# Editing an antibody against a Finegoldia HIRAN domain

A methionine sits in a loop just past a helix in the HIRAN domain-containing protein from Finegoldia, its long, flexible side chain an oily spot among charged neighbors. That protein was the target for a series of edits to an antibody Fv. Every structure and binding outcome here was computed, and none was measured.

Target sequence: MADLTKKDDESLKNILIRNNRIENIPKSQGDIYLCECTLAHTTKIEKIEEVEASLKMGDKMIFYRELEDSSDHFAIRVETVNKIKLGYIPRQNNIVIARLMDAGKMIYGELSAKKLRGRWMRMNVKIFLHEI

Starting Fv: VH: QVQLQESGPGLVKPSETLSLTCSISGVPIYLLYFSWIRQSPGKGLEWIGYITGSGITNYNPSLKSRLTISVDTSKNQFSLKITSVTAADTAVYYCASSNPGYFLGMFYWGQGTPVTVSS VL: EIVLTQSPATLSVSPGGRASLSCRASQSIGNYVSWYQQKPGQAPRLVIYGASRRATDISPRFSGSRSGTDFNLTISRMQSGDFAVYFCQQGKNHRVTFGQGTKLEIK

Co-folded model of the target and the binder:
Amino acid sequence: MADLTKKDDESLKNILIRNNRIENIPKSQGDIYLCECTLAHTTKIEKIEEVEASLKMGDKMIFYRELEDSSDHFAIRVETVNKIKLGYIPRQNNIVIARLMDAGKMIYGELSAKKLRGRWMRMNVKIFLHEI
Amino acid sequence: QVQLQESGPGLVKPSETLSLTCSISGVPIYLLYFSWIRQSPGKGLEWIGYITGSGITNYNPSLKSRLTISVDTSKNQFSLKITSVTAADTAVYYCASSNPGYFLGMFYWGQGTPVTVSS
Amino acid sequence: EIVLTQSPATLSVSPGGRASLSCRASQSIGNYVSWYQQKPGQAPRLVIYGASRRATDISPRFSGSRSGTDFNLTISRMQSGDFAVYFCQQGKNHRVTFGQGTKLEIK
């Protein structure tokens, strides 16, 4: 039984990357860049000025599947490594990421932009797949 | 590839502290949750608790008063201490890990280390 | 506390046969159920997660299903390597419990 689909798998990955509008695939220590998004629901950060001051570009962002949110079955909570809740992966980006996480893939983020806007903070996160 | 390995004394005297270490390789520690699980012939598999790469713990309530789980990120290790042990703590102890935010499956297991509590 | 009750305690199946193992939860746990295979002297091995998804490198002869709080693991065309103890596991509310196990043995 020959695996005649290996070339086809690589071609499919390239098609999916283009269709997901991934123009550059940065090499981050062997990890695969998936996408970049703006975090949703960032208005509830306690001590937001202290949190903003503690954030640095490139900080690792940890993703958690939220199992209790009945309105969004694909909800993904985003935290710092110090368990500070920052917000959520927005709904337009979360289905594919959630399905990868549910399949056992190691997904994480890196902070790529921040700007404090009074009582909320705009944050961009680059999302990566860590392949084993 | 992800590998977990338990280490520690196999014999512990009653009333003393059981202390075990799990060494992790093949993955950054912040990418996974880490659990301790033990198994005895009379009790099957019993979850002891987990720790995240950032040090947040959750313990089995039946053991919580005697438990400490900690992480040393510089050594890529996490540890288990159970104080005031009795014969009921005799078991094979496993460390295991799962992806963050997916509490259902422990995809990686150590080999297990037997611990006997005996005079 | 969420209790997982497995049945039967022991199931005898001829090689090539089909096994169906049951796990009942004492309250709702959604799809957050895993199944493990454990052979003598070895650590448990994940076979099913998310109630019905096979872990990496697990044969399609293994399948998991859910009906409410009742969960099943089905193994078709039993091979010699499938005779083992099987555990179900849940992780709702940041607490993990295991079922007591079902021993699957040669008839």

HC and LC mark the antibody's heavy and light chains, each numbered sequentially, and residues without a prefix belong to the target. Each mutant was built on the best design so far, the incumbent, and compared with it.

## HC Y33A and HC P100R

The model output for HC Y33A with HC P100R was improved binding, and this mutant became the incumbent. The starting design had no reliable pose. Now HC R100, in CDR-H3, lay against I62 and Y64 and hydrogen-bonded to the F63 backbone, while its own backbone paired with that of R65. Proline lacks a backbone NH, so replacing it may have helped the loop meet this strand. HC A33 made no lasting contact, but losing the bulky tyrosine could also have mattered.

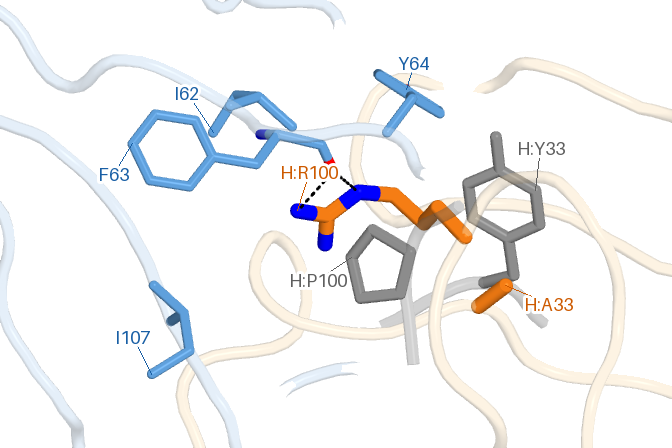
HC P100R and HC Y33A near I62, F63 and Y64, with old side chains gray, new ones orange and target residues blue. Each close-up shows one of several predicted models, with close polar atoms joined by dashes; only those that persist from model to model count as bonds in the text.

## HC V27F and HC L32V

The predicted affinity with HC V27F and HC L32V roughly equaled the incumbent's, so neither was kept. Both CDR-H1 positions rested on M106 before and after. A pliable methionine can plausibly accommodate hydrophobic partners of different sizes.

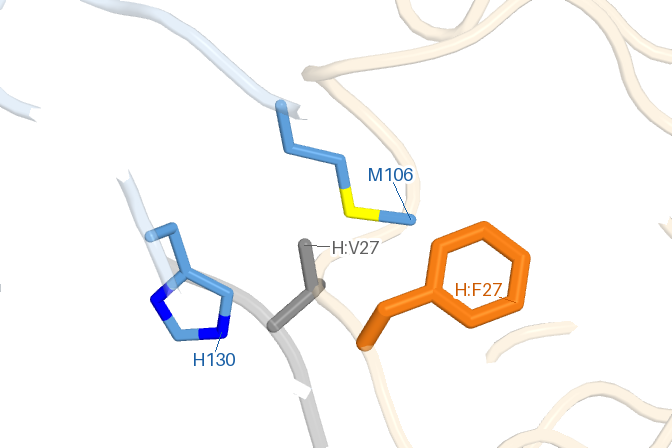
HC V27F beside M106 and H130.

## LC Y32R

The LC Y32R mutant was expected to bind about as avidly as the incumbent and was set aside. In CDR-L1, tyrosine packing on L67 gave way to an arginine hydrogen bond with the L67 backbone, and HC F103 picked up contact with D102. It looked like an even trade.

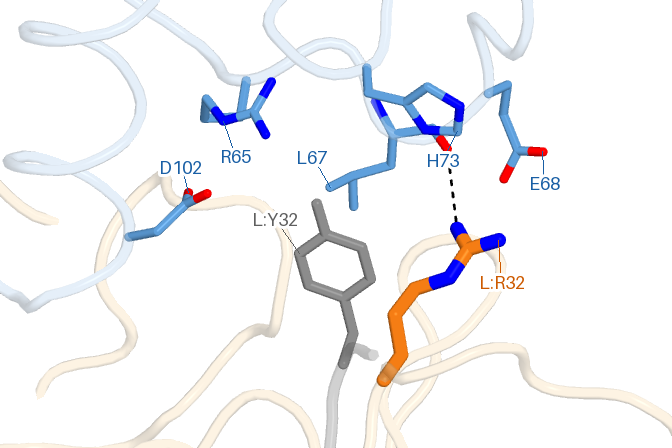
LC Y32R with R65, L67, E68 and D102.

## HC V27T and HC Y102F

For HC V27T with HC Y102F, the model indicated impaired binding, and the incumbent stayed. HC V27 had leaned on M106, and HC Y102 on E66 and L67, but the mutant could not be placed reliably. One edit added a hydroxyl beside a hydrophobic partner and the other removed one from CDR-H3. Either could have been responsible.

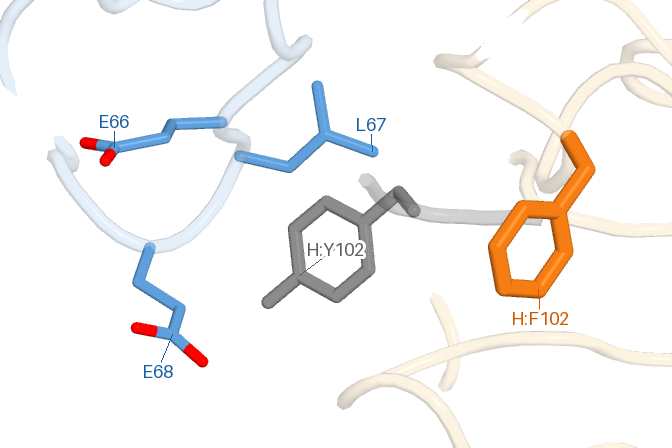
HC Y102F laid onto the earlier pose, near E66, L67 and E68.

## HC S54P and HC N99D

With HC S54P and HC N99D, computed affinity trailed far behind the incumbent's, and both were dropped. No dependable pose remained. HC S54, in CDR-H2, had only grazed Y64, V81 and K83, while HC N99, in CDR-H3, had hydrogen-bonded to the M101 backbone. Aspartate normally cannot donate such a bond to a carbonyl, and proline may have distorted its loop.

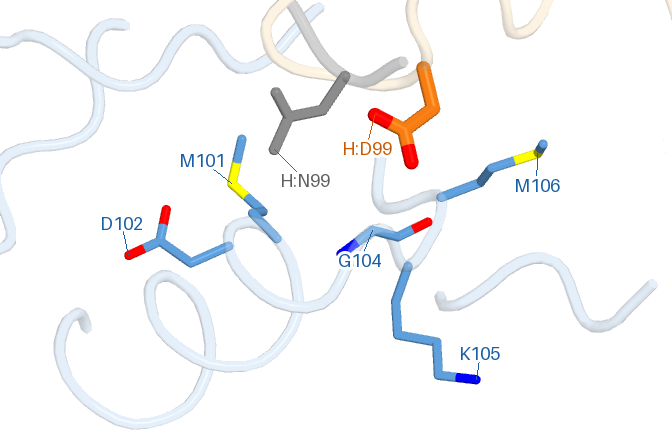
HC N99D near M101, D102, G104 and M106.

## HC T52I

The HC T52I mutant was predicted to bind less avidly than the incumbent and was discarded. The CDR-H2 threonine had just brushed Y64, yet isoleucine left no convincing pose. So faint a contact does not explain the loss.

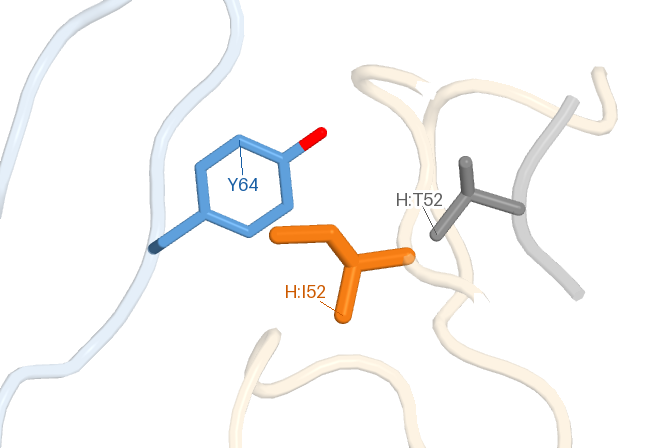
HC T52I next to Y64.

## HC F107Q

Modelled binding was essentially unaltered by HC F107Q, which was not retained. The CDR-H3 phenylalanine had covered A103 and G104, whereas glutamine found no stable partner. The pose shifted, losing the HC N99 bond to M101 and HC Y102 packing on L67. New hydrogen bonds from HC Y50 to K83 and HC S54 to the V81 backbone, plus HC L104 packing on R65, may have compensated.

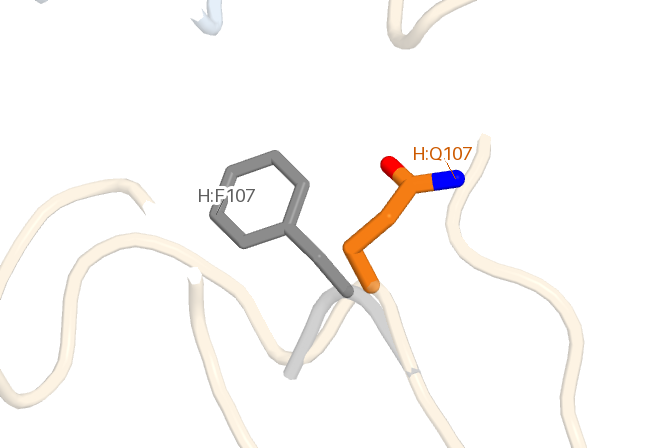
HC F107Q, with the old binder laid onto the new pose and no target residue close enough to draw.

## HC Y30W and HC N99R

The predicted affinity conferred by HC Y30W and HC N99R far exceeded the incumbent's, and this mutant took over. In CDR-H1, the larger tryptophan kept tyrosine's contacts with K60 and I62 and also reached Y108. HC R99 exchanged asparagine's bond to the M101 backbone for one to the G104 backbone, and lay along G104 and M106. Arginine suits such a spot, with a hydrocarbon stem for packing and a tip that donates hydrogen bonds.

The pose moved too. HC Y102 went from L67 to Y64, LC N31 paired backbones with L67, and LC Y32 reached E68, while HC R100 left Y64 and HC F107 left A103. The gain could not be divided between the edits.

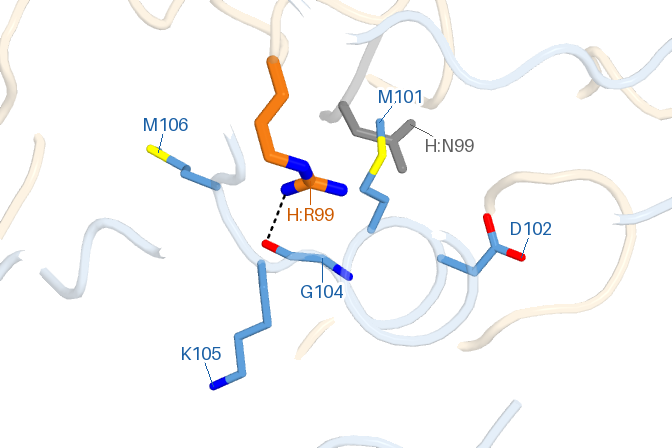
HC N99R among M101, G104, K105 and M106.

## HC R99T

With HC R99T, the antibody was expected to bind less avidly than the incumbent, so arginine stayed. Threonine still touched G104 but lost both the backbone hydrogen bond and the M106 contact, probably for lack of reach. As a lone edit, it showed that the side chain here mattered to the prediction.

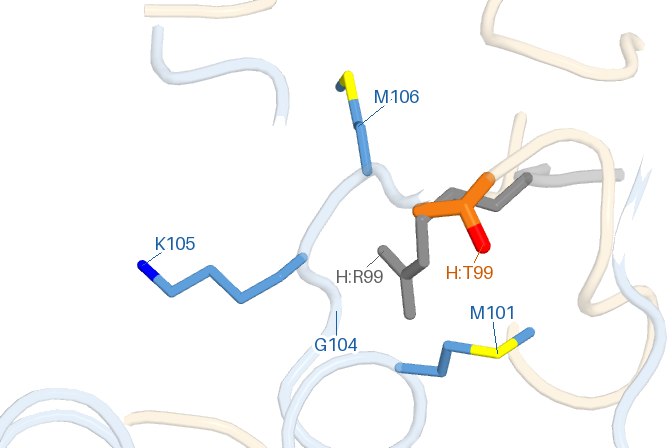
HC R99T beside G104, K105 and M106.

## HC L31G and HC S54D

The model output for HC L31G with HC S54D was severely impaired binding, and neither carried forward. Leucine had nestled against M106, Y108 and H130, while glycine merely skimmed G104. HC D54 swapped serine's bond to the V81 backbone for a salt bridge with K60. The pose shifted, and HC V2, HC V27 and HC P28 lost I132, M106 and H130, respectively. The salt bridge and new bonds to K83 apparently could not repay the lost packing.

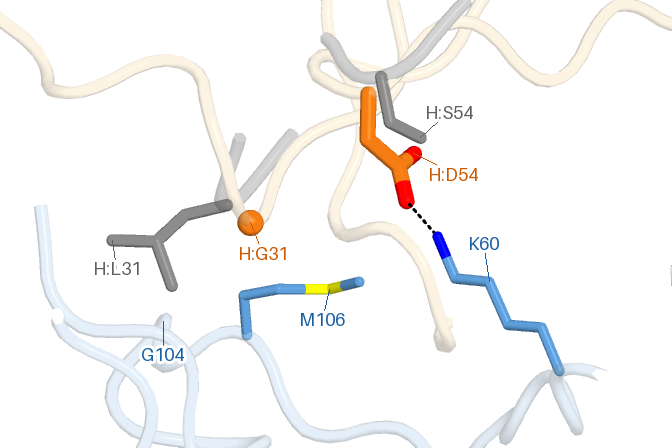
HC L31G and HC S54D with K60, G104 and M106, the old binder laid onto the new pose.

## HC S98G and LC V33L

Computed affinity with HC S98G and LC V33L fell below the incumbent's, and the pair was dropped. Neither position, in CDR-H3 and CDR-L1 respectively, held a persistent target contact before or after, though HC Y102 slipped off Y64. An indirect effect on loop shape is possible, but the contacts leave the cause open.

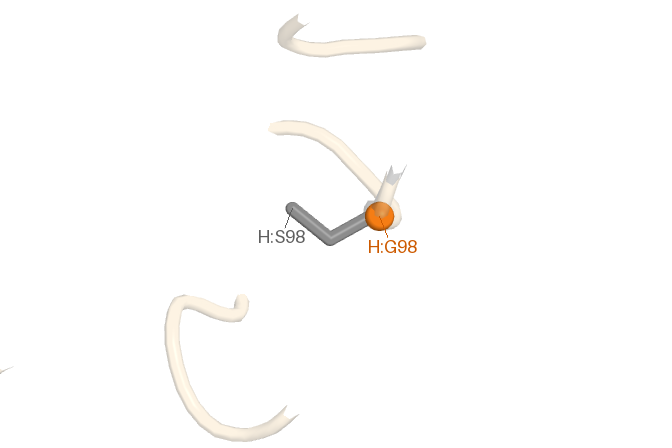
HC S98G, with no target residue near enough to draw.

## HC V27I and HC R100K

The mutant carrying HC V27I and HC R100K was predicted to bind far less avidly than the incumbent and was rejected. Isoleucine kept M106 and added I132, and HC Y50 gained a bond to K83. Lysine preserved arginine's charge and its I62 packing but lost the hydrogen bond to the V81 backbone. That made the shorter lysine the likelier cause, although it was not tested alone.

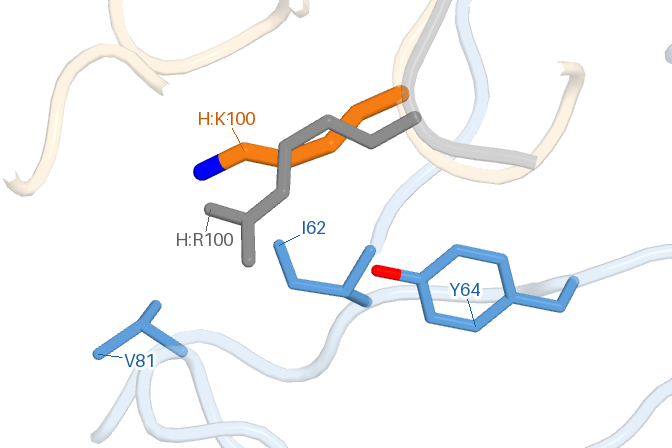
HC R100K with I62, Y64 and V81.

## LC R53N

The model indicated improved binding for LC R53N, which became the incumbent. The CDR-L2 arginine had packed against D102 and formed a salt bridge with it, but also sat near the positively charged R65. Neutral asparagine hardly reached D102. Meanwhile HC G101 paired backbones with R65, HC Y102 moved from Y64 onto R65, and HC R99 bonded to the K105 backbone. Relieving the repulsion was plausibly worth more than the salt bridge.

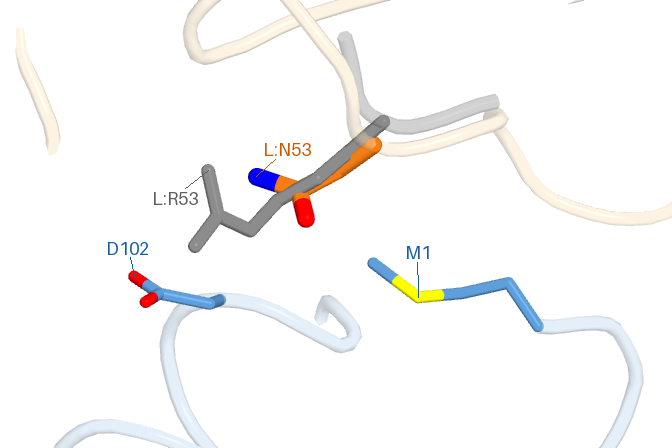
LC R53N near M1 and D102.

## HC P28Y and HC R99Y

With HC P28Y and HC R99Y, predicted affinity trailed the incumbent's, so neither was kept. HC Y28, in CDR-H1, retained proline's H130 contact and added packing and a hydrogen bond with the target's D31. HC Y99 covered G104, M106 and I132 but lost arginine's bonds to the M101 and K105 backbones, and HC L31 came off H130. As with threonine, packing at HC 99 seemed insufficient without backbone bonding, though HC P28Y may have contributed.

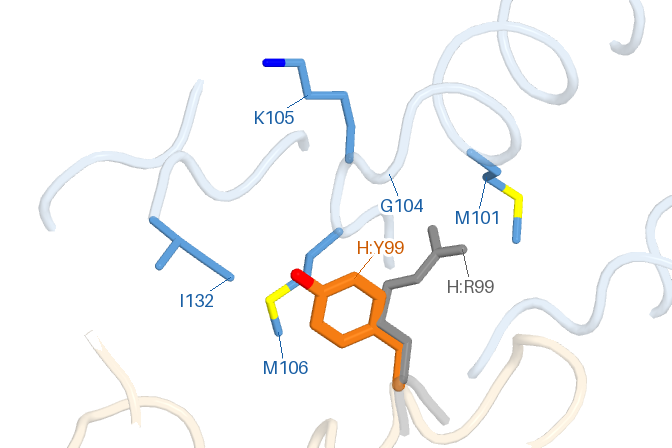
HC R99Y among M101, G104, K105, M106 and I132.

## HC L32F and LC N31G

The antibody with HC L32F and LC N31G was expected to bind about as avidly as the incumbent, which stayed. Phenylalanine settled on M106, which leucine by now only grazed, and HC R100 gained packing on V81. LC G31 kept the bond to L67, as this needed only backbone atoms.

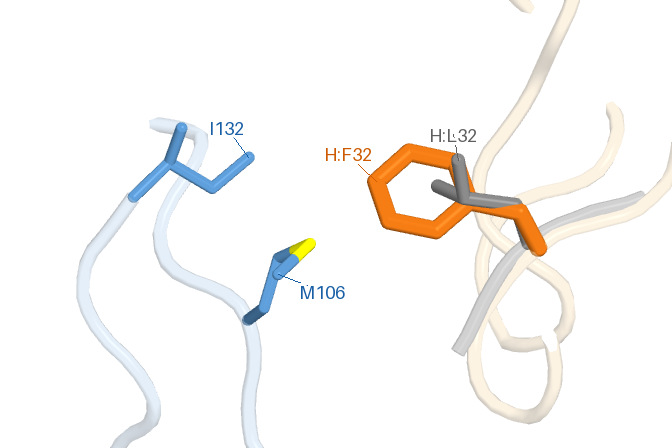
HC L32F beside M106 and I132.

## HC L32F and LC H94E

Modelled binding improved with HC L32F and LC H94E, and both were kept. HC F32 again met M106 and HC R100 met V81, while HC V2 lost I132. In CDR-L3, glutamate preserved histidine's packing on Y64 and replaced its hydrogen bond to K83 with a salt bridge. Since the previous mutant also carried HC L32F, this charge pairing was the likelier source of the gain, though neither edit was tested alone.

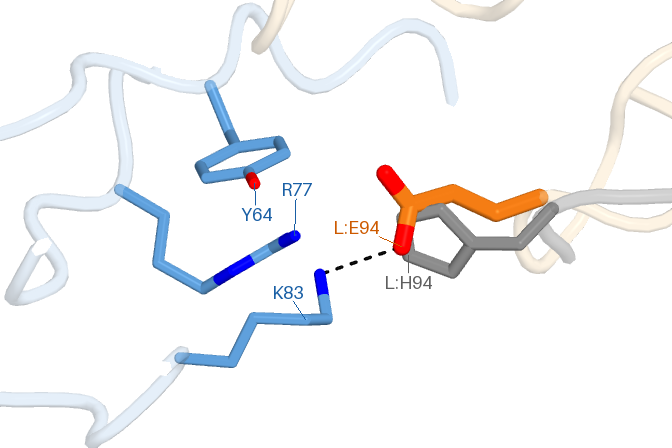
LC H94E with Y64, R77 and K83.

## What this target wants from a binder

That last mutant was the best overall, with a confidently modelled interface and far better predicted binding than the start. It carried HC Y30W, Y33A, L32F, N99R and P100R, plus LC R53N and H94E.

Final Fv: VH: QVQLQESGPGLVKPSETLSLTCSISGVPIWLFAFSWIRQSPGKGLEWIGYITGSGITNYNPSLKSRLTISVDTSKNQFSLKITSVTAADTAVYYCASSRRGYFLGMFYWGQGTPVTVSS VL: EIVLTQSPATLSVSPGGRASLSCRASQSIGNYVSWYQQKPGQAPRLVIYGASNRATDISPRFSGSRSGTDFNLTISRMQSGDFAVYFCQQGKNERVTFGQGTKLEIK

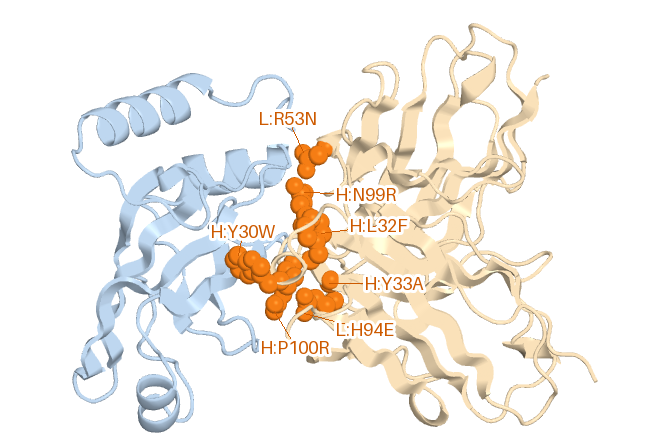
The final complex, with the target pale blue, the binder pale orange and side chains that differ from the start as orange spheres.

The predictions favored hydrophobic cover from CDR-H1: a large aromatic at HC 30 over K60, I62 and Y108, and leucine at HC 31 against M106, Y108 and H130. HC P28 and HC F32 completed that surface, although HC 32 tolerated several hydrophobic sizes.

In CDR-H3, they favored arginines at HC 99 and HC 100, which combined packing with hydrogen bonds to the target backbone at G104 and V81. HC S54 also bonded to V81, and HC Y102 engaged R65 and D102. Backbone pairing from HC G101 to R65 and LC N31 to L67 extended the interface, supported by LC Y32 along E66 to E68, LC Y49 at D102 and G104, and a salt bridge from LC R66 to D69.

Charge had to suit its whole neighborhood, with the models preferring an acid at LC 94 facing K83 and a neutral residue at LC 53 near R65. They argued against threonine at HC 99 and isoleucine at HC 52. Less certainly, since these came in paired edits, they disfavored aspartate or tyrosine at HC 99, lysine at HC 100, glycine at HC 31, and proline or aspartate at HC 54.